# Mutating a nanobody against a cupin domain protein

The binder covered a patch of loops and strands on its target, together with the C-terminal tail. The target was a cupin domain-containing protein from a Vulcanimicrobiota bacterium, possibly a single domain of it, and the binder was a 121-residue nanobody, numbered sequentially along its chain. Every structure and binding outcome here was computed, not measured.

Target sequence: MKHEFREDAFRWDGIEPSGYETGRQDVQGEGHRGVTRHIISGANGEPAAFSVRYFEVAPGGFTRLERHEHIHSVTVLRGRGHAIVGEDVHTIRAFDHIYVSPRTLHQFVNDSTEPLGFLCVVDALRDRPEPATSADIDSLQQNEVTAGHFRL

Starting nanobody: QVQLQESGGGLEQPGGSLRLSCATSGVLSSFALIGWYRQAPGKQRELVATFNSSGTTSYADFVEGRFTISRDNAKNTVYLQMNGLRPEDTAVYYCHALKVDAPLLRSLDYWGQGTQVTVSS

In silico complex, binder last:
């Protein structure tokens, strides 16, 4: 099965958003903003140990600050922003790669004016994410490296 | 609780300049993100320029080097210097700030009332 990539829309034909709202319509209580997810493979019963997803984060948006046992293998396809990975802050741009190890707190943030898009490969069968705790947030706020860079 | 007040909008000719100001009631360093959005009639509000807490700036592609965001921490004021104005820059410009509230476990948005920029065609 081939899904043709449409460069002007930055989308794959026949692959629709799944599980997140689009644009800047996300409101309180979710811990994320402006995130769309597109399941490139694994949505249609394809046999595989992993799932390939494309995430896009709108300008000013961010993914939820969370951790889990399953890893992320992330390749940025467009735009720029930064990632919280544990106690580090990494600026990221197209074609950068980020590996998120088991149980490492992480978040992708788009402070820029253009969409930030990345492929994310995860285990097909995986644990549920755990949102950052109050203790996690206090720790990030007290750390000069991460203070001011995370979003809730 | 945080108040943002924009000023400096107005009518200008193509190629002209305006300087927008956003006075905040809060300390600028307490904001995770602060900057400018605009909304033209019939269009969605779009990000123009922003500062993050590291002092990193970002500009929309349509700015094309014509606008500069700056800040004065002593005055808790953010500026947008707009040069080379074009009719398509006509919009209401809004100051926006994002503040992380750790006790509420939530990021809070603050918006000004907006200032009109009109560039004659």

Each round mutated the parent sequence, the best design up to that point. Mutations were carried forward only when the mutant was predicted to outperform it.

## Round 1: p.Val100Met, p.Arg106Ile and p.Ser107Leu

This CDR3 triple mutant was predicted to bind far less avidly than the parent sequence. Val100 had rested against target Phe150 and Leu152, Ser107 had hydrogen-bonded to the Leu152 backbone, and Arg106 had only grazed the target. The mutant could not be placed reliably, and no single mutation could be blamed.

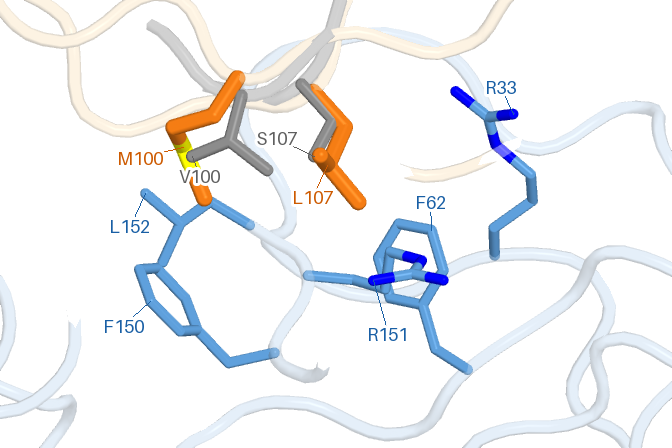
Mutations p.Ser107Leu and p.Val100Met, overlaid on the earlier pose near target Phe150 and Leu152, with old side chains gray, new ones orange and target residues blue. Each close-up shows one of several predicted models, with close polar atoms joined by dashes; the text goes by what most predictions agree on, which may be fewer bonds.

## Round 2: p.Leu105Arg

What p.Leu105Arg did to predicted binding was strengthen it greatly. Leucine had merely brushed the target from CDR3. Arginine packed against target Ile137 and hydrogen-bonded to the Ala132 backbone, a pairing that probably suited its long stem and polar tip. Binder Ser107 also gained contacts with target Arg33 and Phe62. The mutant became the parent sequence.

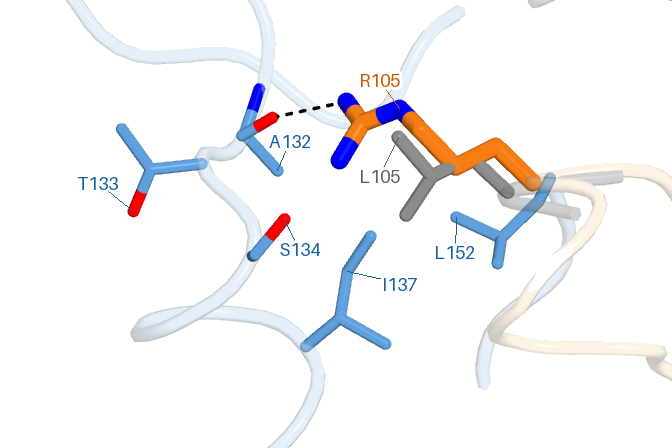
Mutation p.Leu105Arg beside target Ala132, Ser134 and Ile137.

## Round 3: p.Ser54Thr

Introduced into CDR2, p.Ser54Thr compromised the predicted affinity. A hydrogen bond to target His149 gave way to simple packing, and binder Asn52 lost its bond to target Asp111. Threonine's extra methyl group may have disturbed the local geometry.

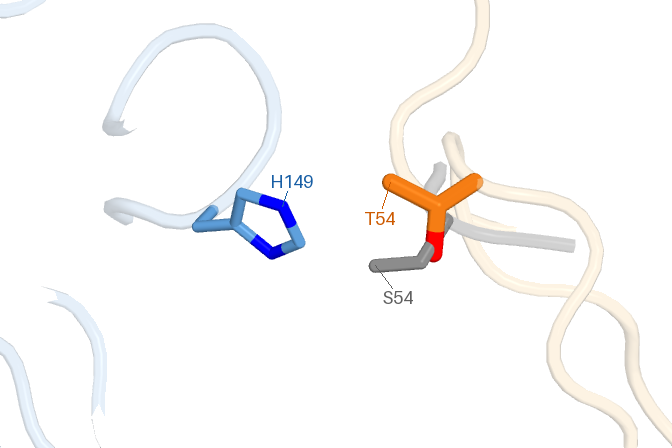
Mutation p.Ser54Thr beside target His149.

## Round 4: p.Thr50Phe

For the binder carrying p.Thr50Phe, modelled association was disfavored relative to the parent sequence. Threonine in CDR2 had scarcely reached target Asp111, whereas phenylalanine lay against Asp111, Ser112 and Thr113. However, binder Leu33 and Ser58 lost contacts with that same loop, suggesting that the ring crowded them out.

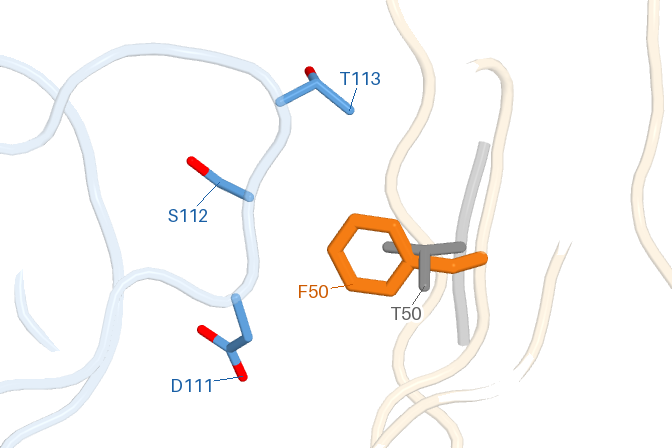
Mutation p.Thr50Phe beside target Asp111, Ser112 and Thr113.

## Round 5: p.Ser58Gly

The p.Ser58Gly mutant was expected to bind less avidly than the parent sequence. This CDR2 serine had packed against target Ser112 and hydrogen-bonded to Arg80 and the Thr113 backbone. Glycine, having no hydroxyl, kept only a glancing contact with Thr113.

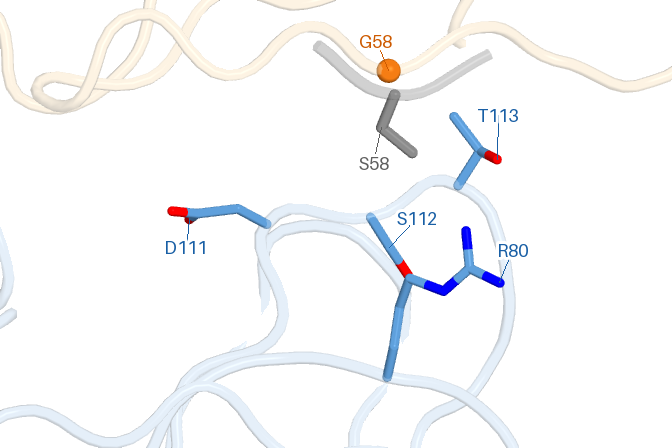
Mutation p.Ser58Gly near target Arg80, Ser112 and Thr113.

## Round 6: p.Tyr59Trp, p.Leu98Tyr and p.Ser107Asn

Together, these mutations greatly weakened predicted binding. In CDR2, the Tyr59 backbone had bonded to target Thr113. In CDR3, Leu98 had leaned on target Arg151, and Ser107 had engaged Arg33, Phe62 and Leu152. No dependable model of the complex emerged, leaving the individual effects unresolved.

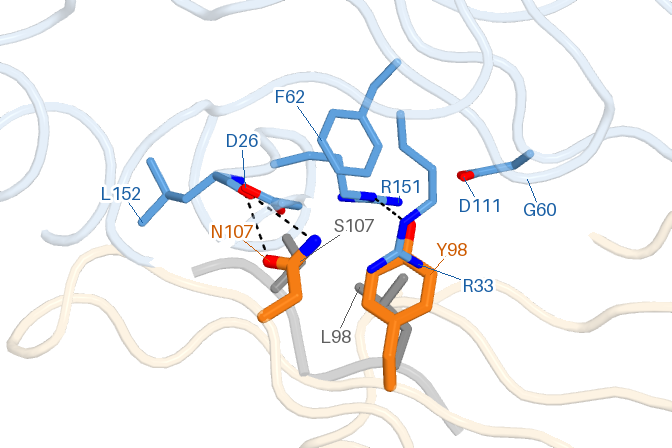
Mutations p.Ser107Asn and p.Leu98Tyr near target Arg33, Arg151 and Leu152.

## Round 7: p.Ala32Ile, p.Leu33Ile and p.Ser107Pro

Introduced together, these mutations gave a severely compromised predicted affinity, and the binding mode became uncertain. In CDR1, Ala32 had skimmed the target's tail and Leu33 had packed against target Asp111. Proline lacks the hydroxyl and backbone NH available to Ser107 for bonding to target Leu152, though the CDR1 changes may also have contributed.

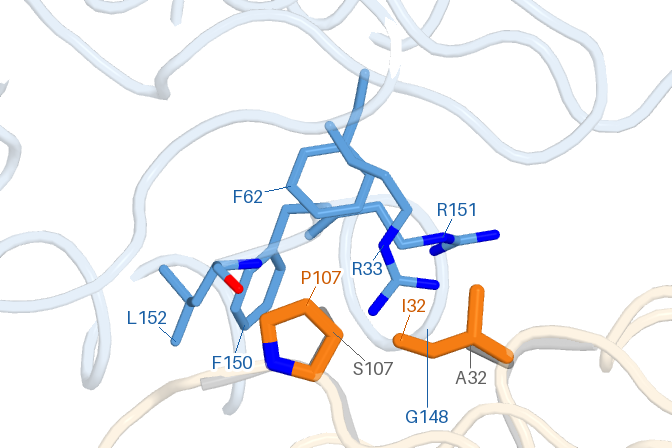
Mutations p.Ser107Pro and p.Ala32Ile, overlaid on the earlier pose near target Gly148 and Leu152.

## Round 8: p.Asp109Pro

For the binder carrying p.Asp109Pro, modelled association was strongly disfavored. Aspartate had formed a salt bridge with target Arg33, and without it no convincing pose was found. The lost charge, proline's constraint on the CDR3 backbone, or both could have been responsible.

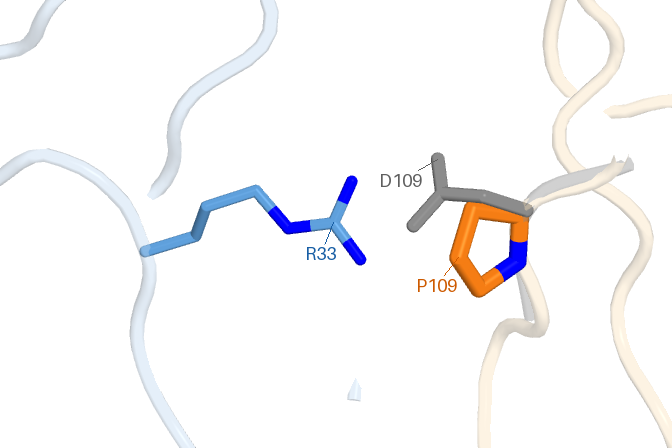
Mutation p.Asp109Pro, overlaid on the earlier pose beside target Arg33.

## Round 9: p.Asn52Tyr

The p.Asn52Tyr mutant was predicted to bind more avidly than the parent sequence, and replaced it. Like asparagine, this CDR2 tyrosine packed against and hydrogen-bonded to target Asp111, but it also reached His149. The binder shifted, its Asp61 gaining a salt bridge to target Arg80 while its Leu33 and Leu47 lost contacts, so the benefit may not have been purely local.

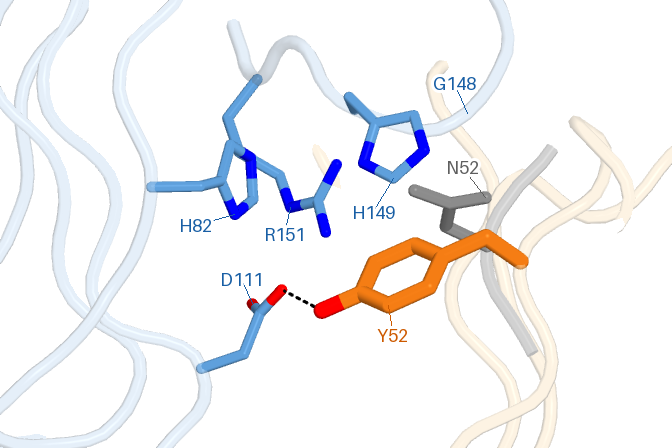
Mutation p.Asn52Tyr near target Asp111 and His149, with the old binder overlaid on the new pose.

## Round 10: p.Tyr52Asp

The effect of p.Tyr52Asp was to weaken predicted binding. Aspartate gave up the contacts with target Asp111, plausibly through charge repulsion, and hardly reached His149. The bridge from binder Asp61 to target Arg80 also disappeared.

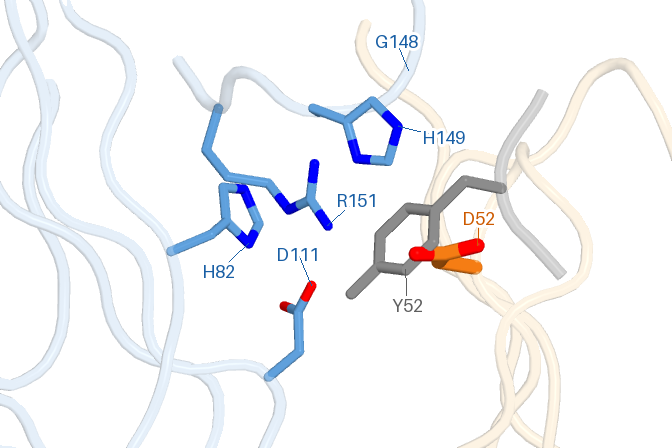
Mutation p.Tyr52Asp near target Asp111 and His149.

## Round 11: p.Ala102Val

Introduced into CDR3, p.Ala102Val left the predicted affinity essentially conserved. Valine packed against target Ile137, which alanine had only grazed, but this added hydrophobic contact brought no clear advantage.

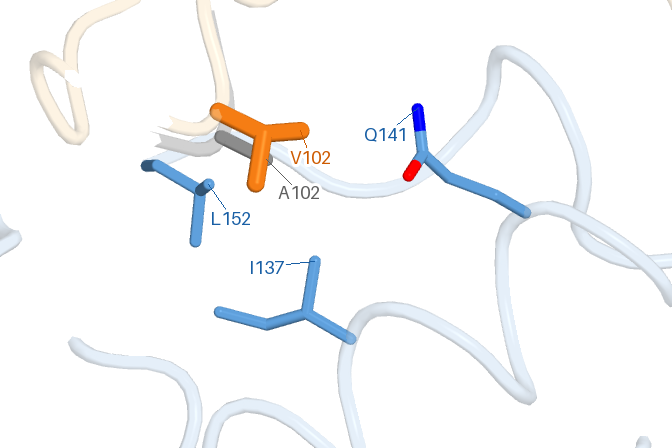
Mutation p.Ala102Val near target Ile137 and Gln141.

## Round 12: p.Ser53Arg

For the binder carrying p.Ser53Arg, modelled association was about on par with the parent sequence. Hydrogen bonds from CDR2 to the backbone of target Ala147 and Gly148 were exchanged for packing against Ala147, suggesting that they were dispensable.

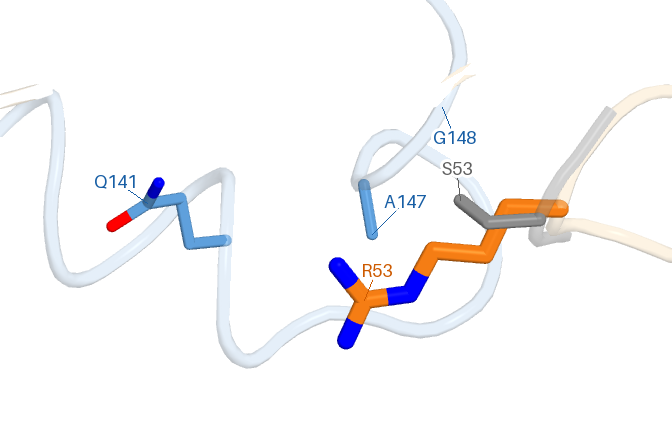
Mutation p.Ser53Arg beside target Ala147 and Gly148.

## Round 13: p.Ser53Thr, p.Asp101Asn and p.Arg105Lys

This triple mutant was expected to bind far less avidly than the parent sequence. Thr53 traded hydrogen bonds for packing on target Ala147, and Asn101 lost a marginal CDR3 contact with target Leu152. Lys105 failed to reproduce arginine's bond to target Ala132. Given round 2, lysine was the likeliest cause, although it was never tested alone.

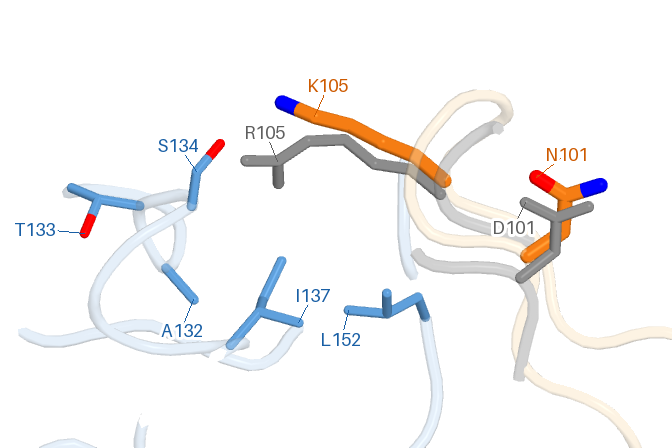
Mutations p.Arg105Lys and p.Asp101Asn near target Ala132, Ile137 and Leu152.

## Round 14: p.Tyr52Pro, p.Thr56Asp and p.Ala102Val

In combination, these mutations strengthened predicted binding, and all entered the parent sequence. Pro52 kept the packing against target Asp111 without the hydrogen bond. In CDR2, Thr56 had just brushed target His149, whereas Asp56 formed a salt bridge with Arg80. Val102 met target Ile137 and Gln141.

The pose shifted, so that binder Thr50 bonded to the target Asp111 backbone while Ser54 lost its bond to His149. Valine alone had been neutral, which pointed toward the CDR2 changes without separating them.

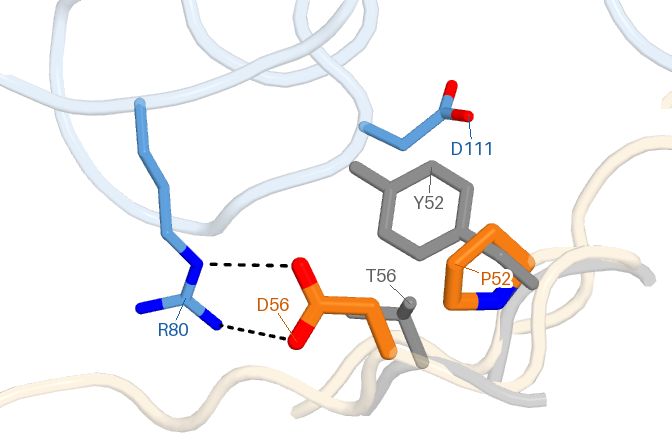
Mutations p.Tyr52Pro and p.Thr56Asp near target Arg80 and Asp111, with the old binder overlaid on the new pose.

## Round 15: p.Ser107Gly

Introduced into the binder, p.Ser107Gly lowered the predicted affinity. Glycine preserved the backbone-to-backbone bond with target Leu152 but not the side-chain bond, suggesting that the serine hydroxyl itself mattered.

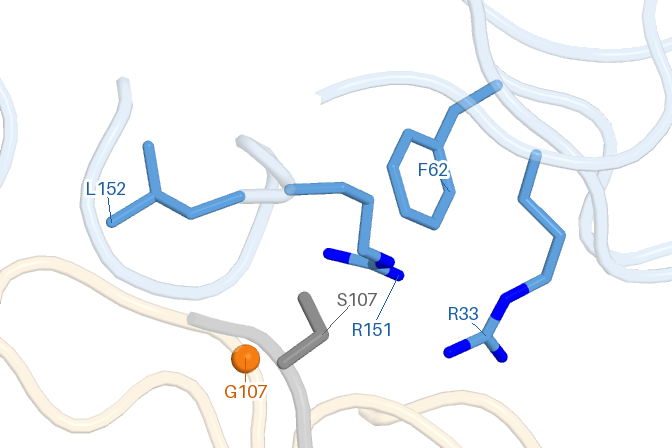
Mutation p.Ser107Gly near target Arg151 and Leu152.

## Round 16: p.Ser53Asn

For the binder carrying p.Ser53Asn, modelled association roughly matched that of the parent sequence. The hydrogen bond to the target Gly148 backbone dwindled to a faint contact, again at no evident cost.

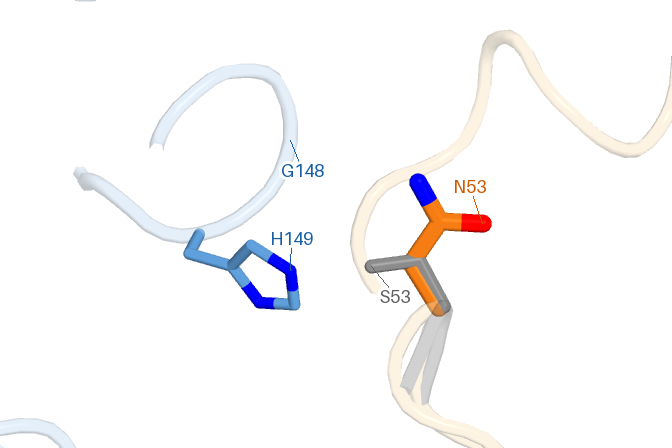
Mutation p.Ser53Asn near target Gly148 and His149.

## Round 17: p.Leu98Tyr

The p.Leu98Tyr mutant was predicted to bind less avidly than the parent sequence. Leucine had only skirted target Arg33 and Arg151, while tyrosine packed against Arg151 and hydrogen-bonded to it. These added contacts did not explain the decline.

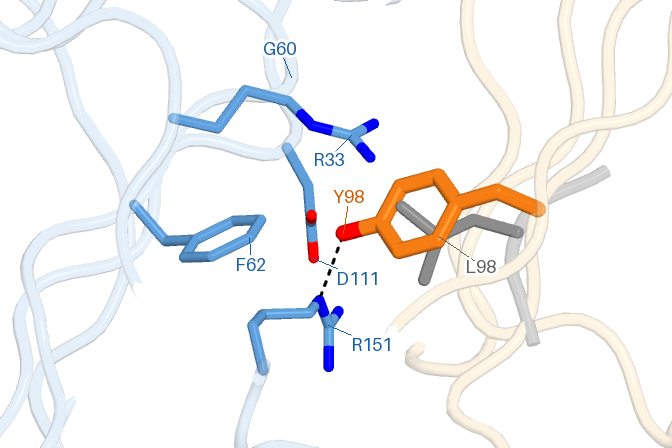
Mutation p.Leu98Tyr near target Arg33 and Arg151.

## Round 18: p.Thr50Tyr, p.Ser58Leu and p.Ser107Met

What these mutations did to predicted binding was weaken it sharply, leaving no trustworthy pose. Thr50, Ser58 and Ser107 had hydrogen-bonded to the backbone of target Asp111, Thr113 and Leu152, respectively. Each small hydroxyl-bearing side chain gave way to a bulky one, so crowding and lost bonds may both have contributed.

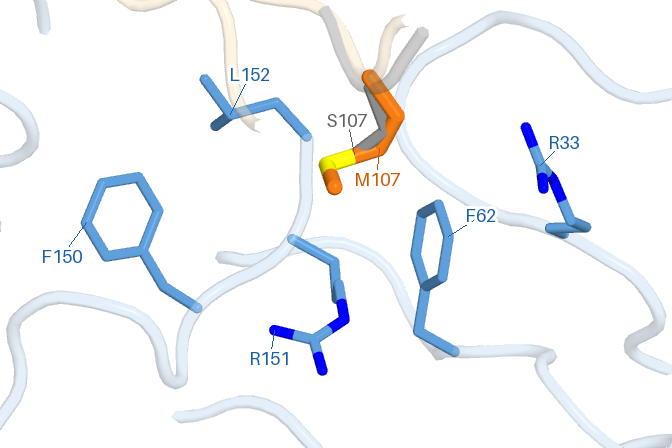
Mutation p.Ser107Met near target Phe62, Arg151 and Leu152.

## The resulting design

The best design came from round 14 and was predicted to bind far better than the starting nanobody. It carried p.Asn52Pro, p.Thr56Asp, p.Ala102Val and p.Leu105Arg.

Final nanobody: QVQLQESGGGLEQPGGSLRLSCATSGVLSSFALIGWYRQAPGKQRELVATFPSSGDTSYADFVEGRFTISRDNAKNTVYLQMNGLRPEDTAVYYCHALKVDVPLRRSLDYWGQGTQVTVSS

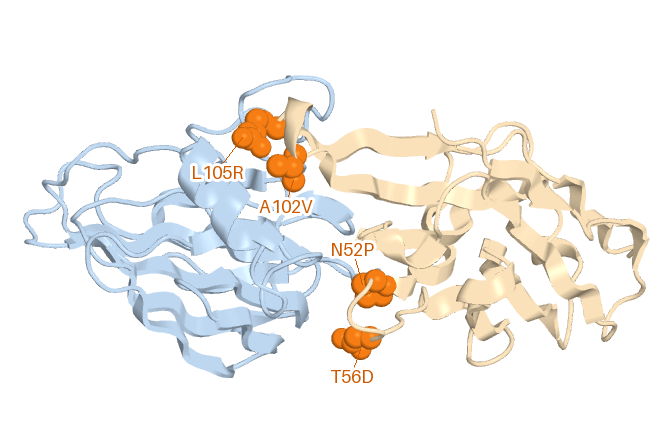
The whole final complex, with the target pale blue, the binder pale orange and side chains that differ from the start as orange spheres.

## What this target wants from a binder

In CDR3, the predictions favored arginine at position 105, which in the final model lay against target Ser134 and Ile137 and formed a salt bridge with Asp138. They also favored keeping Ser107 for the target Leu152 backbone and Asp109 for target Arg33. Binder Val100 supplied hydrophobic packing against the tail, though it was never varied alone.

In CDR2, the models favored small hydroxyl-bearing residues, with Thr50 and Ser58 against the target's Asp111–Thr113 loop and serine over threonine at 54. Position 52 accepted tyrosine or, alongside an Asp56 that paired with target Arg80, proline. Positions 53 and 102 tolerated the single substitutions tried.

The predictions disfavored aromatic rings at binder positions 50 and 98, aspartate at 52, glycine at 58 or 107, and proline at 109. On this largely polar surface, extra contact from a larger side chain did not guarantee better predicted binding.